# A minibinder against a hemerythrin-like protein

The target was a hemerythrin-like domain-containing protein from Betaproteobacteria.

Target sequence: MVERTRISNWRTSMNASEILIGQHRDCDARFADAEQAARAHDWPAAEAAFAAMRGEMEDHFRLEEDRLFPAFEQASGMRAGPTAVMRAEHAQMRQLLDGMAQALAARDGDGFLAEADTLLILTQQHNMKEENILYPMCERSVPDLPRLLQGAGHAA

Starting binder: SRFFRFFSAEDLRRFFEEFFSDERIKALIERMLRAIRKARSDPGSSPGEIERAKRNFRRRLDFLLQNSEDFVMFFVFAIEFERREEEERRR

In silico complex, binder last:
């Protein structure tokens, strides 16, 4: 057990990658819940699980788009680089989320799972680019990034 | 390499080969083609339903292809980032 973690506020002692990757894992878990419910044709459970999944993904996208990406762009000077790609991928992922919502409303299980399978692959690719390339660059460029991320207004 | 903490050229090649493994992308493509065949063979299907299935297939395929191209761009961005940081250290 690391003594420094016990002395400081543990949320402010986590590095930015730990915070953001944790959100990726939380989104992955909610995604799996939604897929499982849809495969079981438990439509009330699928709707609740999808709403939770979508909410967590959207909160994560907004944290990045409103806080992380602008801070990196300011610090690095790279405004038409990796963050522009990530914003475009977020738009693609939102279109797939819209397709999943439409499929649920229509009770179209095959359509929901096809959108979900596509979104799963895109999310895995998106997260690998962030976790292995973008987040390390952000940590090197942006001072006090963990505090910036926690100041994004996520007080419940 | 200079910036890539775990991306050597071999790591990058292995990353592309494993992550874009044909099996997962093939399975998704086959599922989407099956949806088109199902729409064509369904007596209740309209030409509009078949065309919608084709549009969905193209849309999803375009997303996968664009994402693959984005990996190449990300390695270019990582190299540019290292170059800029090196210049900043020299000032």
């Amino acid at each position: 057990m690391v003594e420094r973690t016990r002395i400081s506020n543990w949320r402010t002692s986590m590095n930015a990658s730990e915070i953001l990757i944790g959100q990726h894992r939380d989104c992955d878990a909610r995604f799996a819940d939604a897929e499982q419910a849809a495969r079981a044709h438990d439509w009330p459970a699928a709707e609740a699980a999808f709403a939770a999944m979508r909410g967590e993904m959207e909160d994560h996208f907004r944290l990045e788009e409103d806080r992380l990406f602008p801070a990196f762009e300011q610090a690095s000077g790279m405004r038409a680089g990796p963050t522009a790609v990530m914003r475009a991928e977020h738009a693609q992922m939102r279109q797939l989320l819209d397709g999943m919502a439409q499929a649920l409303a229509a009770r179209d299980g095959d359509g929901f799972l096809a959108e979900a399978d596509t979104l799963l692959i895109l999310t895995q690719q998106h997260n690998m680019k962030e976790e292995n390339i973008l987040y390390p660059m952000c940590e090197r460029s942006v001072p006090d990034l963990p505090r910036l991320l926690q100041g994004a207004g996520h007080a419940a | 390499s200079r910036f890539f903490r775990f991306f050597s050229a071999e790591d990058l090649r292995r990353f592309f080969e494993e992550f874009f493994s044909d099996e997962r992308i093939k399975a998704l493509i086959e599922r989407m083609l099956r949806a088109i065949r199902k729409a064509r063979s369904d007596p209740g299907s309209s030409p509009g339903e078949i065309e919608r299935a084709k549009r969905n297939f193209r849309r999803r395929l375009d997303f996968l292809l664009q994402n693959s191209e984005d990996f190449v761009m990300f390695f270019v961005f990582a190299i540019e980032f290292e170059r800029r940081e090196e210049e900043e250290r020299r000032r």

The 91-residue binder laid its third helix along the target's helices, from Glu115 past Lys129 to Met78 and Arg140. Its second helix sat near target Asp117, while phenylalanines from its first helix and N-terminal loop covered target Met128, Ile133 and Met137. All structures and outcomes here were computed, with no affinity measurements behind them. Each design was built on and compared with the best so far, called the reference.

## Helix 3 and its flanking contacts

D70N replaced an aspartate that lay against target Val85, Glu89 and Lys129. The design was predicted to outperform the starting binder and became the reference. Asn70 kept the packing on Val85 and Lys129 and hydrogen-bonded to Glu89. The neutral amide probably relieved repulsion between neighboring carboxylates.

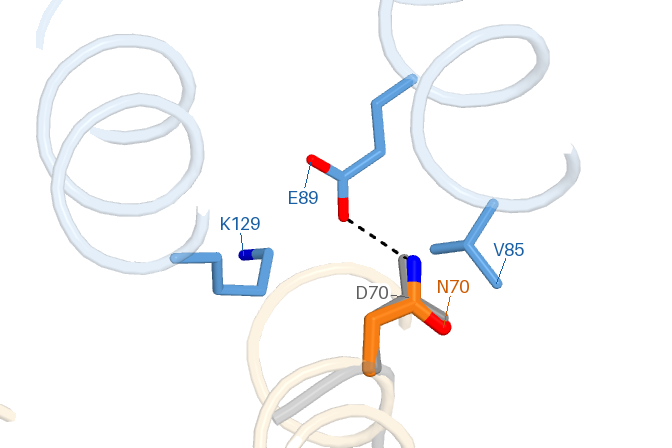
D70N beside target Val85, Glu89 and Lys129, with the old side chain gray, the new one orange and target residues blue. Each close-up shows one of several predicted models, with close polar atoms joined by dashes; the text counts only contacts that most of the models share.

R31H/F63L/F74M changed an arginine paired with target Asp117, a ring on target Gln92, Leu96 and Leu122, and another among target Pro82, Val85, Met86, Lys129 and Ile133. With these in place, the binder matched the reference in prediction, and none was kept. His31 only grazed Asp117, Leu63 lost Leu96, and Met74 retained the ring's partners. The changes may have been harmless or offsetting.

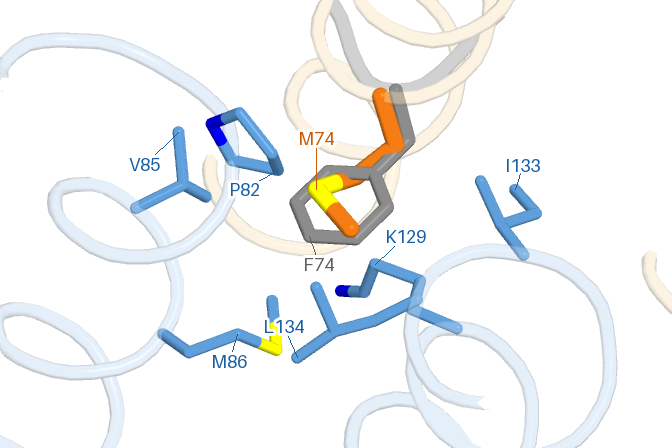
F74M among target Pro82, Val85, Met86, Lys129 and Ile133.

F7Y/D22S/R59Y altered a loop residue on target Ile133, an aspartate grazing target Gln124, and an arginine paired with target Glu115. Predicted affinity held steady, so the reference stayed. Tyr7 kept Ile133 and hydrogen-bonded to the backbone of target Asn132, Ser22 made no lasting contact, and Tyr59 rested on target Thr118. New contacts perhaps balanced the lost salt bridge.

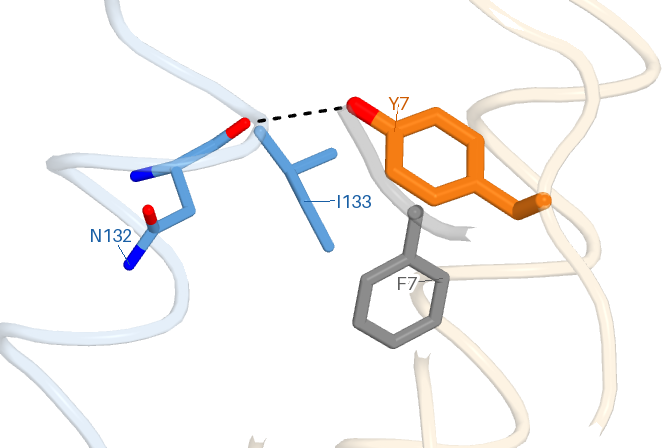
F7Y beside target Asn132 and Ile133.

F81W enlarged a ring nestled among target Phe72, Met78, Met137 and Arg140. The modelled binder appeared to equal the reference and was set aside. Trp81 kept those partners and added a hydrogen bond to target Ser141. Phenylalanine probably already supplied the useful packing.

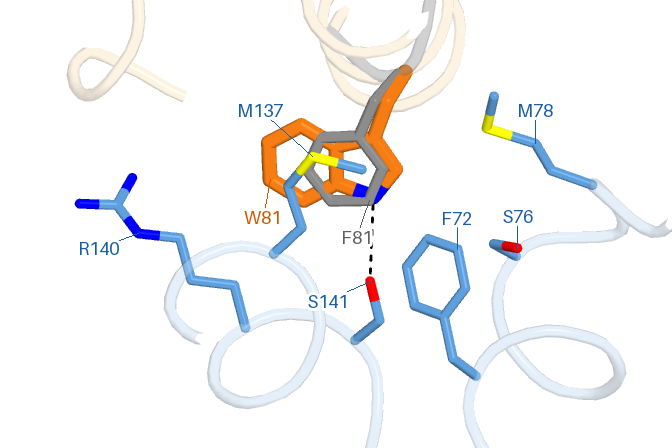
F81W among target Phe72, Met78, Met137, Arg140 and Ser141.

N67Q/R84F changed an asparagine that touched target Leu122 and Gln125 and hydrogen-bonded to target Lys129, plus an arginine on target Met78 and the Gly77 backbone. The prediction flagged no apparent effect on affinity, and neither was retained. Gln67 added a hydrogen bond to target Glu89, while Phe84 traded the arginine's contacts for packing on target Ser76. A gain at one site could have masked a loss at the other.

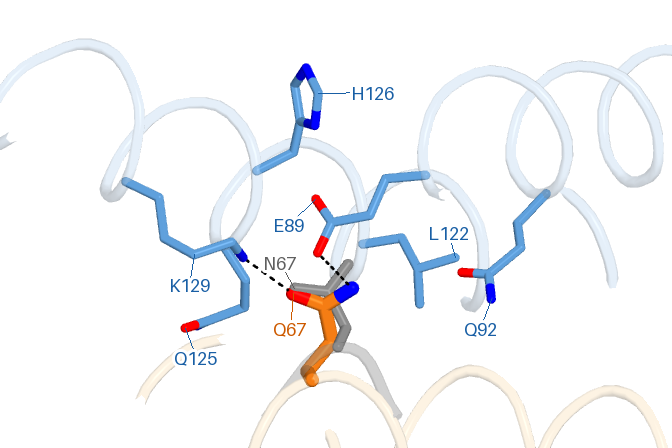
N67Q near target Glu89, Leu122, Gln125 and Lys129.

N67S shortened the same asparagine beside target Leu122, Gln125 and Lys129. This design was predicted to beat the reference and replaced it. Ser67 gave up Leu122, kept the side-chain and backbone hydrogen bonds to Lys129, and formed another to Gln125. A small hydroxyl probably fitted this polar spot better than either amide.

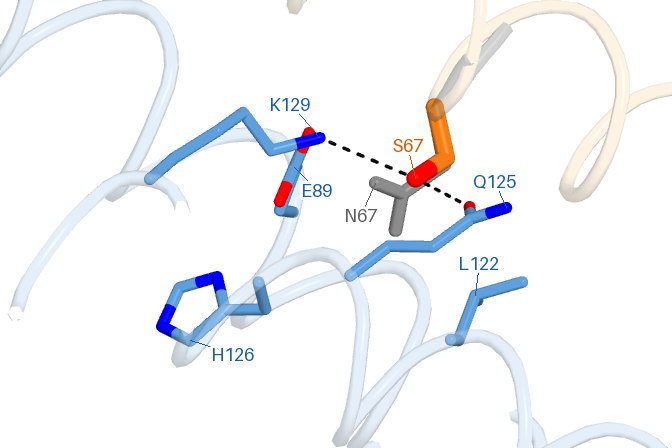
N67S near target Leu122, Gln125 and Lys129.

## The edges of the interface

E18Q neutralized a helix 1 glutamate that had no persistent target contact. The binder was computed to match the reference, which remained. Gln18 also stayed clear of the target, suggesting that this charge mattered little.

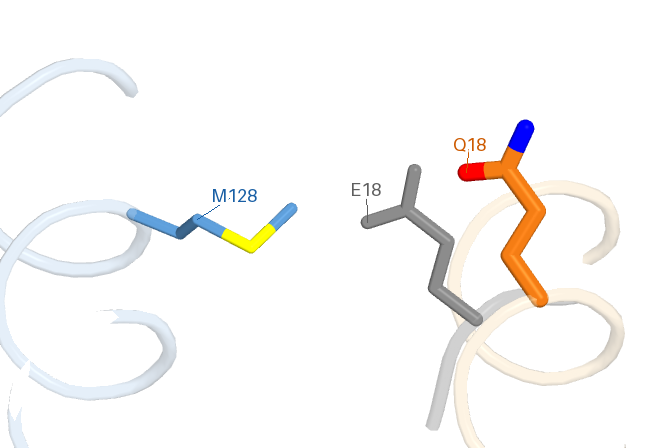
E18Q near target Met128.

R84M replaced the arginine that lay on target Met78 and hydrogen-bonded to the backbone of target Ser76 and Gly77. Predicted affinity was about level, and the arginine stayed. Met84 kept only the Met78 packing. The hydrogen bonds probably added little at an edge where water could replace them.

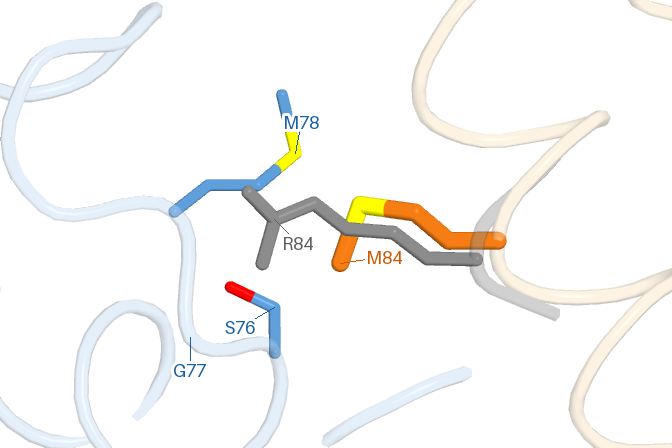
R84M beside target Ser76, Gly77 and Met78.

## The central face of helix 3

F63L/F71A/F74M removed three rings: Phe63 by target Gln92, Gln95, Leu96 and Leu122; Phe71 on target Gln125, Met128 and Lys129; and Phe74 between target Val85 and Ile133. The modelled design appeared to outbind the reference, and all three were carried forward. Leu63 lost only Gln95, Ala71 touched just Lys129, and Met74 kept its neighbors. Binder Glu18, Phe19 and Arg24 gained packing on target Met128, Lys129 and Ile121, respectively.

Less bulk may have let the binder's other helices settle closer. F63L/F74M had shown no gain alongside R31H, which hinted at F71A, but no design isolated it.

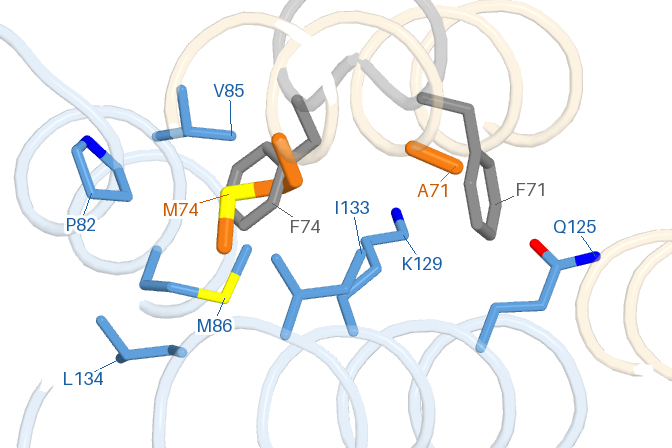
F74M and F71A near target Val85, Met86, Gln125, Lys129 and Ile133.

E18F/L64G/E80K changed residues resting on target Met128, Ile121 and Met78, respectively. The prediction flagged a large affinity loss, and the set was dropped. Phe18 still touched Met128, but Gly64 only brushed target Gln125 and Lys80 had no lasting contact. Binder Phe19 and Arg24 also lost their recently gained packing. Glycine may have left a cavity and loosened the helix, though its share could not be separated.

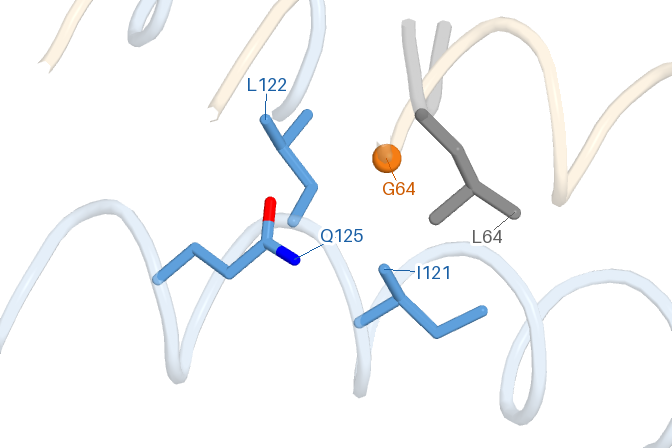
L64G near target Ile121, Leu122 and Gln125.

## Helix 1, the N-terminal loop and the end of helix 3

D11N altered a helix 1 aspartate that touched target Ile7. The design was predicted to tie with the reference and was not kept. Asn11 made no regular target contact, so that packing was probably dispensable.

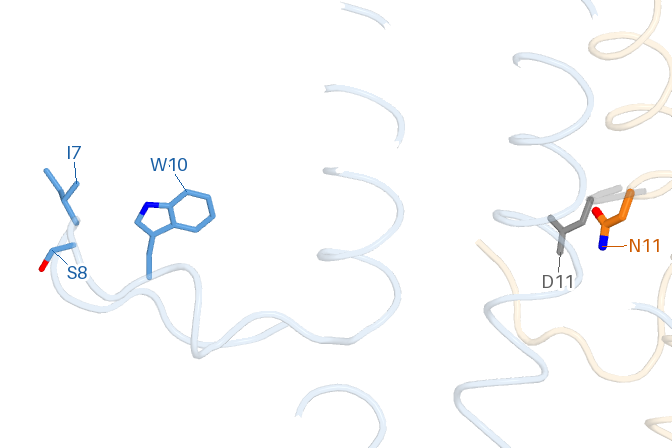
D11N near target Ile7, Ser8 and Trp10.

F7E put a carboxylate in place of the loop ring on target Ile133. The binder underperformed the reference in prediction, and Phe7 was retained. Glu7 held no target contact, although binder Arg5 gained a hydrogen bond to the backbone of target Glu131. Since tyrosine had been tolerated in combination, the loss probably reflected missing hydrophobic cover over Ile133.

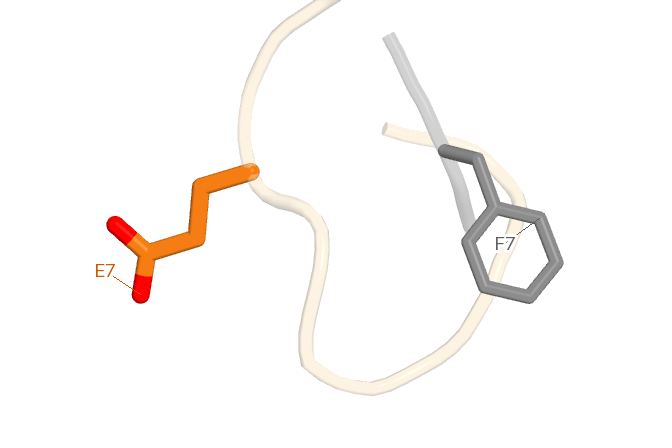
F7E, with the old binder laid onto the new pose and no target residue close enough to draw.

L12I/E85L changed a leucine with no stable target contact and a glutamate paired with target Arg140. Predicted affinity went up, making this the reference. Ile12 remained off the target and Leu85 only skimmed Arg140, while binder Phe7 gained target Asn132 and binder Phe15 gained target Ile133. The substituted residues' own contacts did not explain the result; a subtle repacking of helix 1 may have contributed.

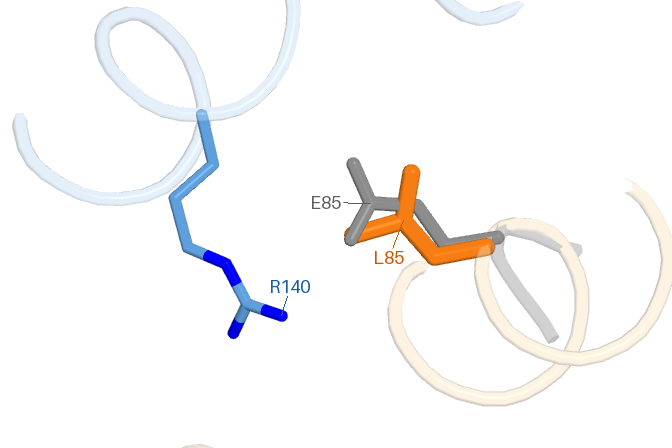
E85L beside target Arg140.

F15L shrank a ring spanning target Met128, Lys129, Asn132 and Ile133. The modelled binder appeared weaker than the reference and was discarded. Leu15 reached only Asn132, and binder Phe6 and Arg24 lost target Met137 and Leu120, respectively. Leucine was probably too small to cover the patch.

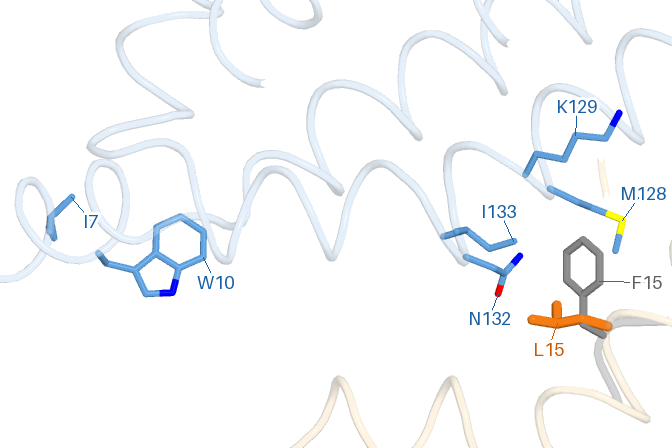
F15L near target Met128, Lys129, Asn132 and Ile133.

F4E/D11N/F15L paired that substitution on the target's Met128–Ile133 patch with changes to two residues lacking steady target contacts. A large drop in predicted affinity was flagged, and the reference stood. Glu4 grazed target Arg140, Asn11 stayed away, and Leu15 again held only Asn132. Binder Phe6, Phe7 and Ala71 also lost packing. F15L probably explained part of the drop, with the rest arising from F4E or the combination.

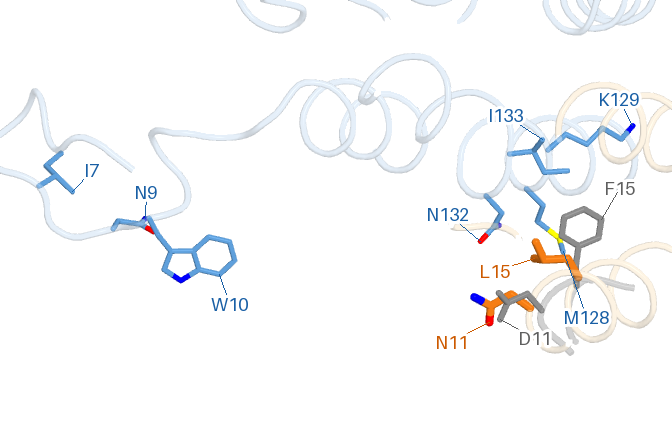
F15L and D11N near target Ile7, Trp10, Met128, Asn132 and Ile133.

## The resulting interface

The best design carried L12I/F63L/N67S/D70N/F71A/F74M/E85L. It was predicted to bind far better than the starting design, with a confidently modelled interface.

Best binder: SRFFRFFSAEDIRRFFEEFFSDERIKALIERMLRAIRKARSDPGSSPGEIERAKRNFRRRLDLLLQSSENAVMMFVFAIEFERRLEEERRR

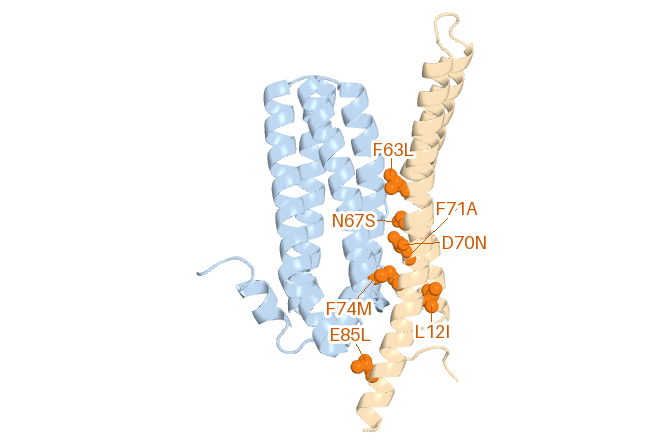
The whole complex, with the target pale blue, the binder pale orange and side chains that differ from the start as orange spheres.

The predictions favored small, neutral polar side chains midway along binder helix 3: Ser67 for target Gln125 and Lys129, and Asn70 instead of an acid beside target Glu89. Around them, Leu63, Ala71 and Met74 were preferred as a set to three phenylalanines. Aromatic bulk was favored at binder positions 7 and 15, over the target's Met128–Ile133 patch.

Binder Leu64 on target Ile121 and Phe81 between target Met78 and Met137 supplied further hydrophobic packing, while extra hydrogen bonds and peripheral salt bridges were poor guides to predicted affinity. The predictions argued against glutamate at binder position 7, leucine at 15 and, less certainly because they came only in combination, glycine at 64 and its companion substitutions.